# Working through a nanobody interface with a DUF2007 protein

The target is a DUF2007 domain-containing protein from Flavobacterium. The nanobody covers a largely hydrophobic helical face with charged residues at its edges, along with the end of the chain shown. All structures and outcomes here are computed: binding effects are predicted by evaluating modelled interfaces, and nothing is measured.

Target sequence: MGLMKVFSGDEILAIALKTKLEEAGIETLMRNNNQSAIVLGTGGSIAVEIFIDESKYGKADPIITDFKMNL

Starting nanobody: QVQLQESGGGLVQAGGSLRLSCAASGYISSIDAMGWYRQAPGKEREFVAAIFRRGRTYYADSVKGRFTISRDNAKNTVYLQMNSLKPEDTAVYYCAALDIYYGGMRYWGQGTQVTVSS

Modelled complex:
Amino acid sequence: MGLMKVFSGDEILAIALKTKLEEAGIETLMRNNNQSAIVLGTGGSIAVEIFIDESKYGKADPIITDFKMNL
Amino acid sequence: QVQLQESGGGLVQAGGSLRLSCAASGYISSIDAMGWYRQAPGKEREFVAAIFRRGRTYYADSVKGRFTISRDNAKNTVYLQMNSLKPEDTAVYYCAALDIYYGGMRYWGQGTQVTVSS
Repeated sequence: MGLMKVFSGDEILAIALKTKLEEAGIETLMRNNNQSAIVLGTGGSIAVEIFIDESKYGKADPIITDFKMNL
Repeated sequence: QVQLQESGGGLVQAGGSLRLSCAASGYISSIDAMGWYRQAPGKEREFVAAIFRRGRTYYADSVKGRFTISRDNAKNTVYLQMNSLKPEDTAVYYCAALDIYYGGMRYWGQGTQVTVSS
């Protein structure tokens, strides 16, 4: 299986990234890693993960980079 | 600390419309995104819509074309315009705010009931 993880974090962020990737024709798999995680103070939680086919990474990388830069 | 207060819920007939409001107060300069979730009886809380600081919007597939999220920056308020309502939209609607700058904090409002009757 040639899946690779390209994101982990808050569900709102994951939905936004998933949308951008799928608009570019890249299929995504969205997985909830820890539904009960609670962010207290300075810590982040790994609540939602996004995976893509690793063969699509070249197309996905600039999209992911732009997403992170324009948050 | 951020506080969120929803308003605008109520009873509406199928096919009708409602507009929800969520006013943010406190340390609001740190909020990167705001949005709406909903929870129907016996179901998990689910994403509905979000709007980011720079104005980009995202929607759950089940509400695309019927719901519109918008923001009034002067009032620090986010709105959810809900059109063509269905009984399946019946739920408690919760406002959410996300602050990724200070460690990834998510804030919740108290919720407002929306009931869509046939």

Numbering runs sequentially along each chain, without an antibody scheme. At the start, the binder's framework residues Y37 and F47 meet target E11, I12 and I15. Binder F52 and Y58 in CDR2 lie along the helix, while L98, I100 and R106 in CDR3 reach target D10, I12, L13 and L71. Each variant is compared with the parent, the best design so far. Swaps are always in the binder.

## 1. Y58R and R106Q

This variant ranks far lower than the parent. Y58 rests on target A16 and T19, while R106 forms a salt bridge with target D10. The swaps remove an aromatic ring and that charge pair together, and no reliable pose emerges to separate their effects.

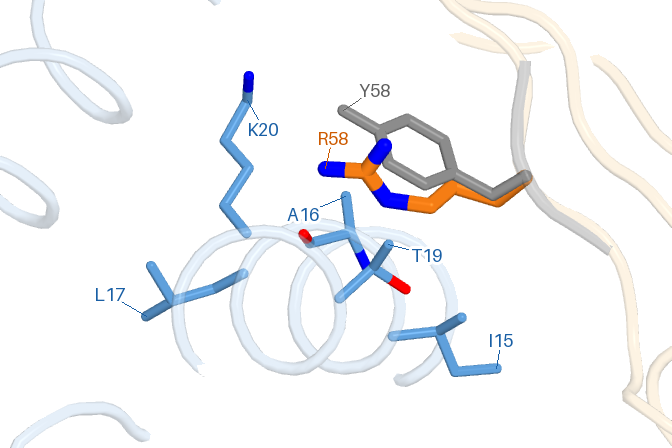
Y58R, laid onto the parent's pose near target A16, T19 and K20, with the old side chain gray, the new one orange and target residues blue. These views use one predicted model apiece and draw its polar contacts as dashes; the text goes by what most predictions agree on, which may be fewer bonds.

## 2. F52I, R54H and R106F

These swaps are expected to hurt badly. In the parent, F52 covers target I12, L13 and A16, and R54 only grazes N70 and L71. Isoleucine offers less surface than F52, and phenylalanine at 106 cannot pair with target D10. Either could matter, but the variant's placement is uncertain.

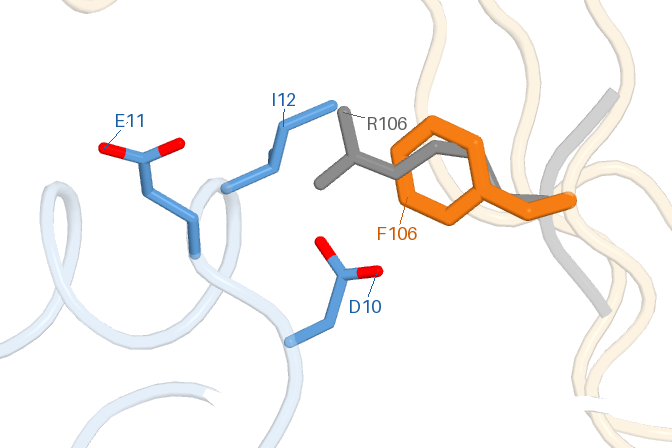
R106F, laid onto the parent's pose beside target D10, E11 and I12.

## 3. R56I, G104E and R106N

The combination ranks lower, without a dependable pose. R56I removes a positive charge near target K20, and G104E adds an acid to a CDR3 position with no stable contact. R106N again gives up the salt bridge to target D10, a possible cause that these swaps cannot isolate.

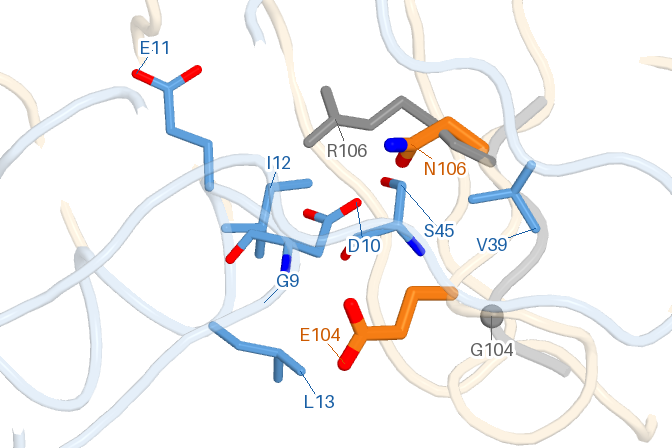
R106N and G104E, laid onto the parent's pose near target D10, I12, V39 and S45.

## 4. Y58G and Y102D

The pair ranks far lower and cannot be placed with confidence. Y102, in CDR3, has no consistent target contact, whereas glycine at 58 removes the ring lying on target A16 and T19. That loss is the likelier explanation.

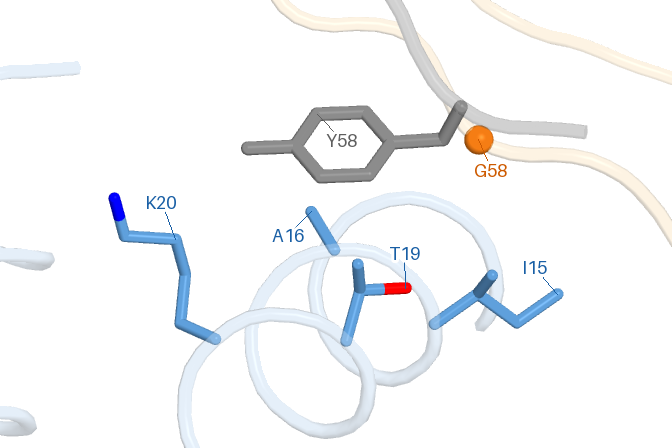
Y58G beside target I15, A16, T19 and K20.

## 5. R106S

This single swap is expected to hurt. Serine is short and neutral, so it cannot replace arginine's salt bridge to target D10 and is unlikely to reach I12. The pose is uncertain, but the result suggests that position 106 needs length, positive charge or both.

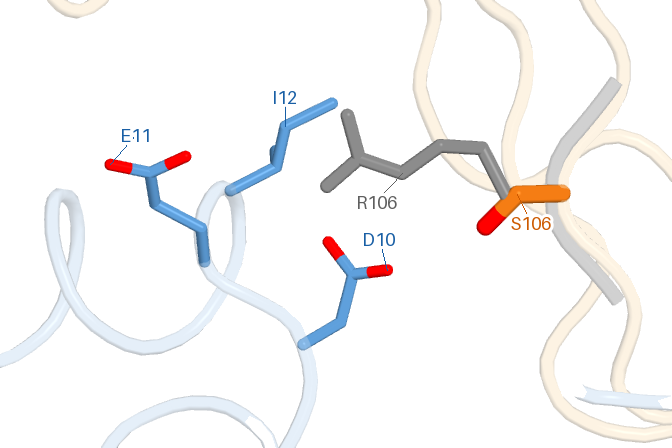
R106S, laid onto the parent's pose near target D10, E11 and I12.

## 6. I100V and R106K

This variant ranks higher and becomes the parent. V100 keeps isoleucine's contacts with target L13 and L71. K106 preserves the salt bridge and lies against target D10 instead of I12. Lysine evidently suits this acidic edge, although neither swap can take the credit alone.

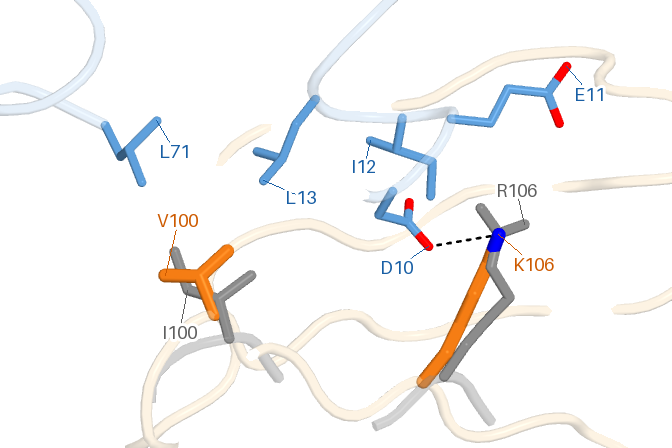
R106K and I100V with target D10, I12, L13 and L71.

## 7. L98S

The swap is expected to hurt. L98 sits against target D10, I12 and L13; serine replaces that packing with a hydrogen bond to D10, and the pose shifts. The polar bond probably does not repay the lost hydrophobic cover.

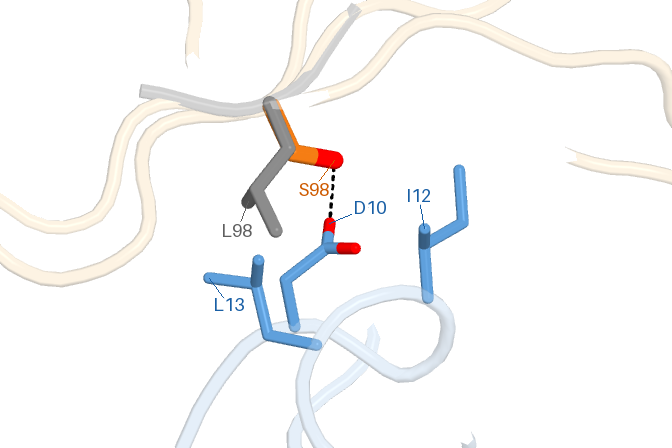
L98S near target D10, I12 and L13, with the parent laid onto the new pose.

## 8. S30G

The variant ranks about level with the parent, which is retained. Neither residue at this CDR1 position makes a lasting target contact, consistent with the neutral result.

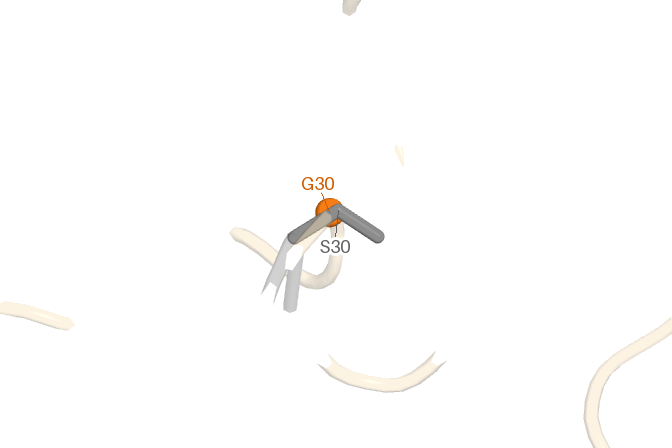
S30G, with no target residue close enough to draw.

## 9. R56D

This swap is expected to help and is carried forward. In CDR2, R56 forms a salt bridge with target E23 but also lies near the like charge of K20. Aspartate gives up the bridge and only brushes K20, so relief of repulsion is a plausible benefit. The pose also shifts: binder R54 gains a hydrogen bond to the backbone of target N70, while V100 leaves L71. The gain may therefore be partly indirect.

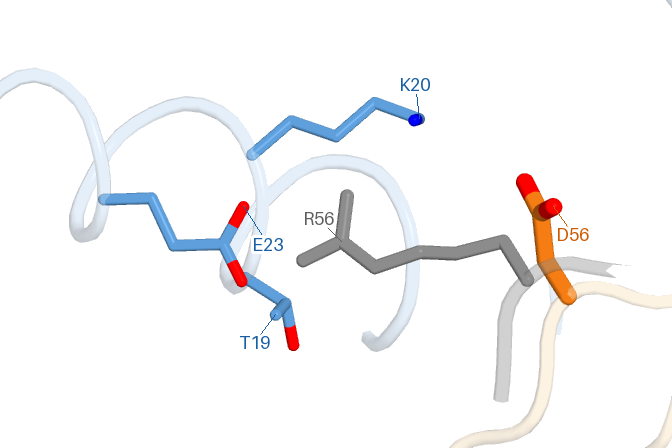
R56D near target T19, K20 and E23.

## 10. F52Y and Y58T

Together these rank lower. Y52 hydrogen-bonds to the backbone of target I12 and still meets I12 and A16, but loses F52's contacts with L13 and L71. T58 touches target I15 instead of A16 and T19. Reduced packing at either position may outweigh the new bond.

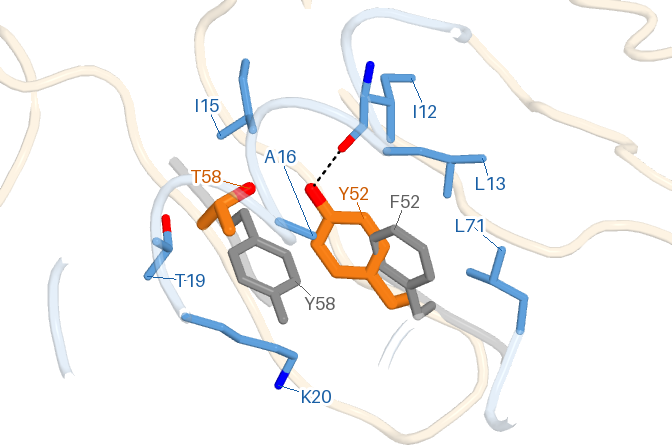
F52Y and Y58T among target I12, L13, I15, A16, T19 and L71.

## 11. A50L, R54A and Y107Q

This set is expected to hurt substantially, and yields no trustworthy pose. Leucine adds bulk in CDR2 where A50 just reaches target I12. Alanine removes the R54 side chain that hydrogen-bonds to target N70, and glutamine replaces the CDR3 ring resting on target T42. Any of these could contribute.

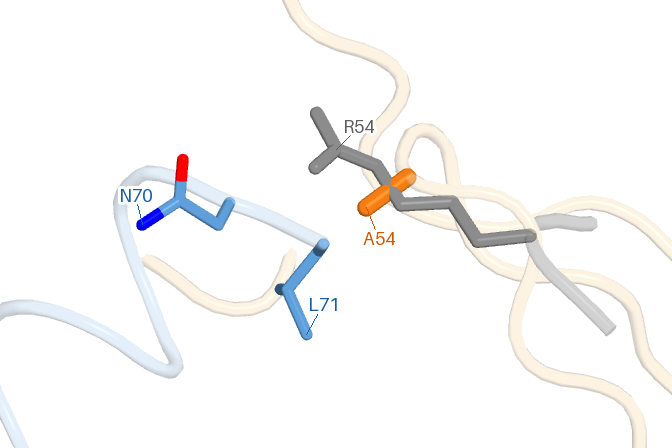
R54A beside target N70 and L71.

## 12. F52W, G104R and Y107N

The variant ranks far lower. It enlarges the ring against target I12, L13, A16 and L71, puts a long charged residue near G41, and removes the tyrosine on T42. With no settled pose, the cause remains open.

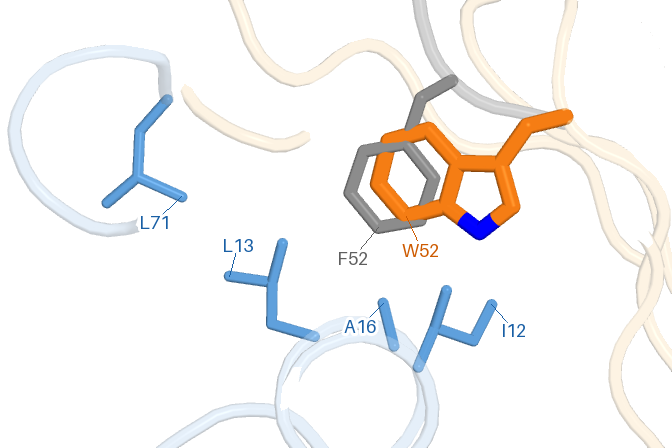
F52W with target I12, L13, A16 and L71.

## 13. L98F and Y107L

These swaps are expected to hurt considerably. F98 still meets target D10 and L13, while L107 loses tyrosine's contact with T42. That loss or a poor fit of the larger ring at 98 could be responsible; the contacts alone do not explain so large a drop.

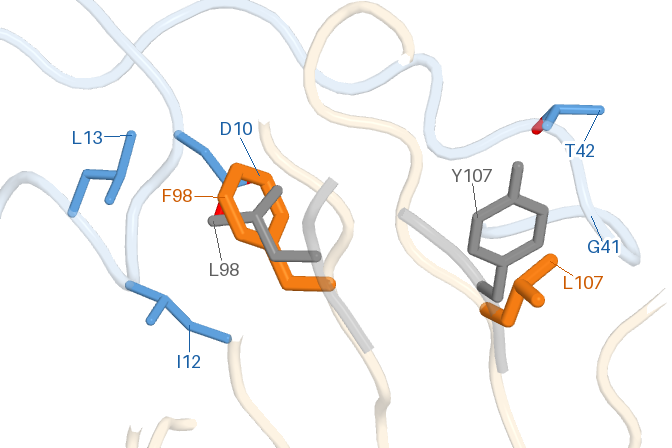
L98F and Y107L near target D10, I12, L13, G41 and T42.

## 14. L98Q

On its own, this swap ranks far lower. Glutamine stays against target D10 but loses L13. As with serine, a polar side chain seems a poor substitute for leucine on this hydrophobic patch.

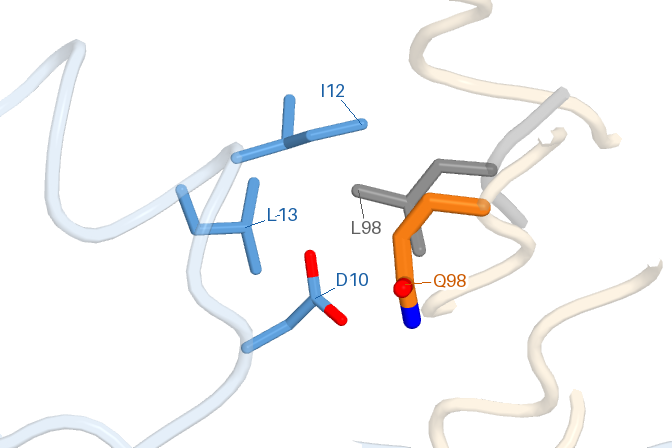
L98Q beside target D10, I12 and L13.

## 15. I28T, D32T and G104N

The trio is expected to help and becomes the parent. In CDR1, position 28 remains without a regular contact, but T32 packs against target L71, which aspartate did not. N104 skims target S45 where glycine skimmed G41, and binder Y58 gains contact with I15. Threonine's methyl group may suit L71, though no swap is isolated.

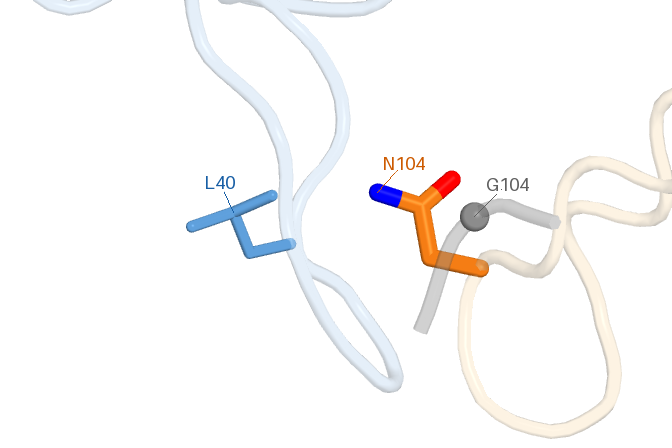
G104N near target L40.

## 16. Y58G

The variant ranks far lower. Tyrosine spans target I15, A16 and T19, whereas glycine scarcely reaches I15 and T19. The pose shifts, and binder L98 picks up I12 without rescuing the result. Tested alone, this swap supports the idea that the ring at 58 supplies important packing.

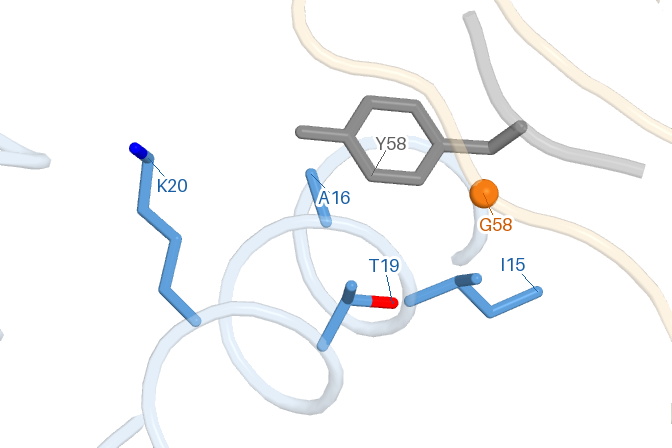
Y58G with target I15, A16, T19 and K20.

## 17. F52W and Y101W

The pair is expected to hurt. W52 keeps phenylalanine's partners and adds target F67, while W101 in CDR3 newly reaches L71. Binder L98 gains I12, but T32 loses L71. The added contacts do not explain the outcome; the bulkier rings may simply fit less well.

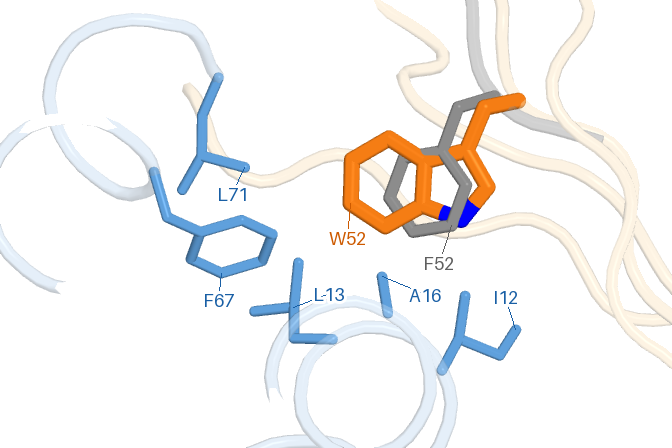
F52W among target I12, L13, A16, F67 and L71.

## 18. F52H and L98N

This variant ranks far lower. H52 only grazes target L13 and N70, and N98 keeps D10 but loses L13. Binder R53 gains a hydrogen bond to the backbone of target L71, apparently too little to offset making both hydrophobic positions polar.

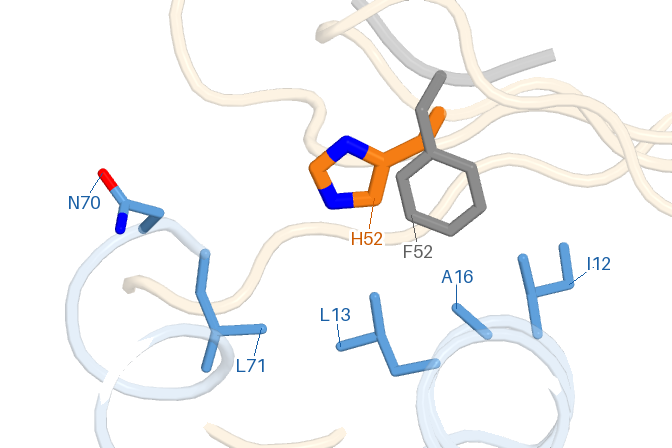
F52H near target I12, L13, A16, N70 and L71.

## 19. A33V and L98Q

These swaps are expected to hurt markedly. V33 in CDR1 makes fuller contact with target I12 than alanine does, and Q98 hydrogen-bonds to D10 but leaves L13. Binder T32 also loses L71, and Y58 loses I15. Given its earlier result alone, L98Q is the likelier cause.

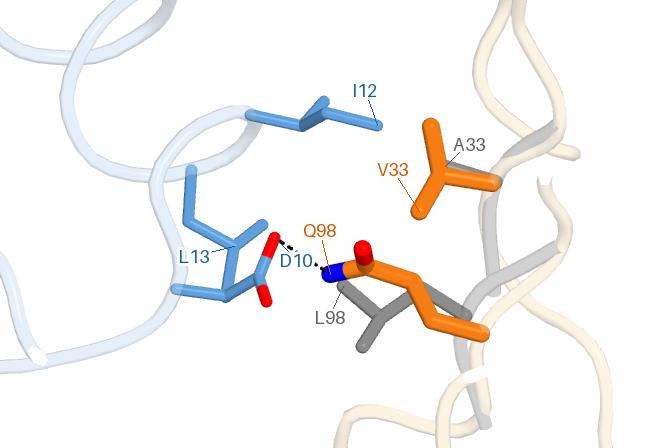
L98Q and A33V near target D10, I12 and L13, with the parent laid onto the new pose.

## The final design and what the target favors

The best design is variant 15, carrying I28T, D32T, R56D, I100V, G104N and R106K. It ranks far higher than the start, and its interface is predicted with confidence.

Final nanobody: QVQLQESGGGLVQAGGSLRLSCAASGYTSSITAMGWYRQAPGKEREFVAAIFRRGDTYYADSVKGRFTISRDNAKNTVYLQMNSLKPEDTAVYYCAALDVYYGNMKYWGQGTQVTVSS

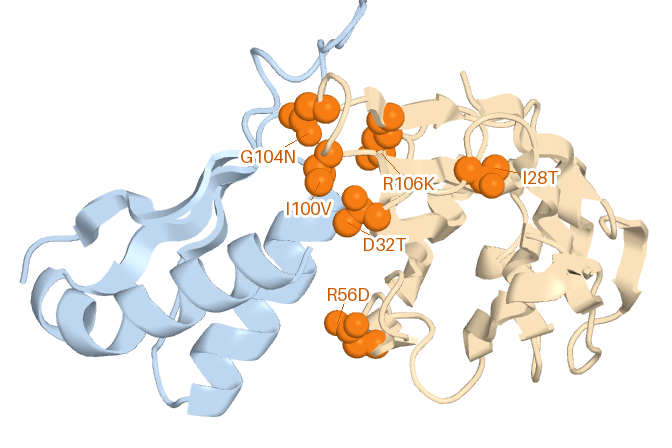
The final complex, with the target pale blue, the binder pale orange and side chains that differ from the start as orange spheres.

The predictions favor close hydrophobic cover of the target helix: binder F52 over I12, L13, A16 and L71, Y58 along I15, A16 and T19, and L98 against D10 and L13. Every variant replacing one of these ranks lower, with the clearest evidence from single swaps at 58 and 98. Binder Y37, F47 and A50 complete this surface, with Y37 also hydrogen-bonding to target E11, though their individual contributions are untested.

Around the edges, the predictions favor a positive side chain at binder position 106 for target D10, and aspartate over arginine at 56 near target K20. The final design also places R54 against target N70 and T32 against L71. The changes to avoid are removing the charge at 106, stripping the ring from 58, and trading hydrophobic packing at 52 or 98 for polar contacts. Larger rings at 52 or 98 show no predicted benefit in the combinations tried.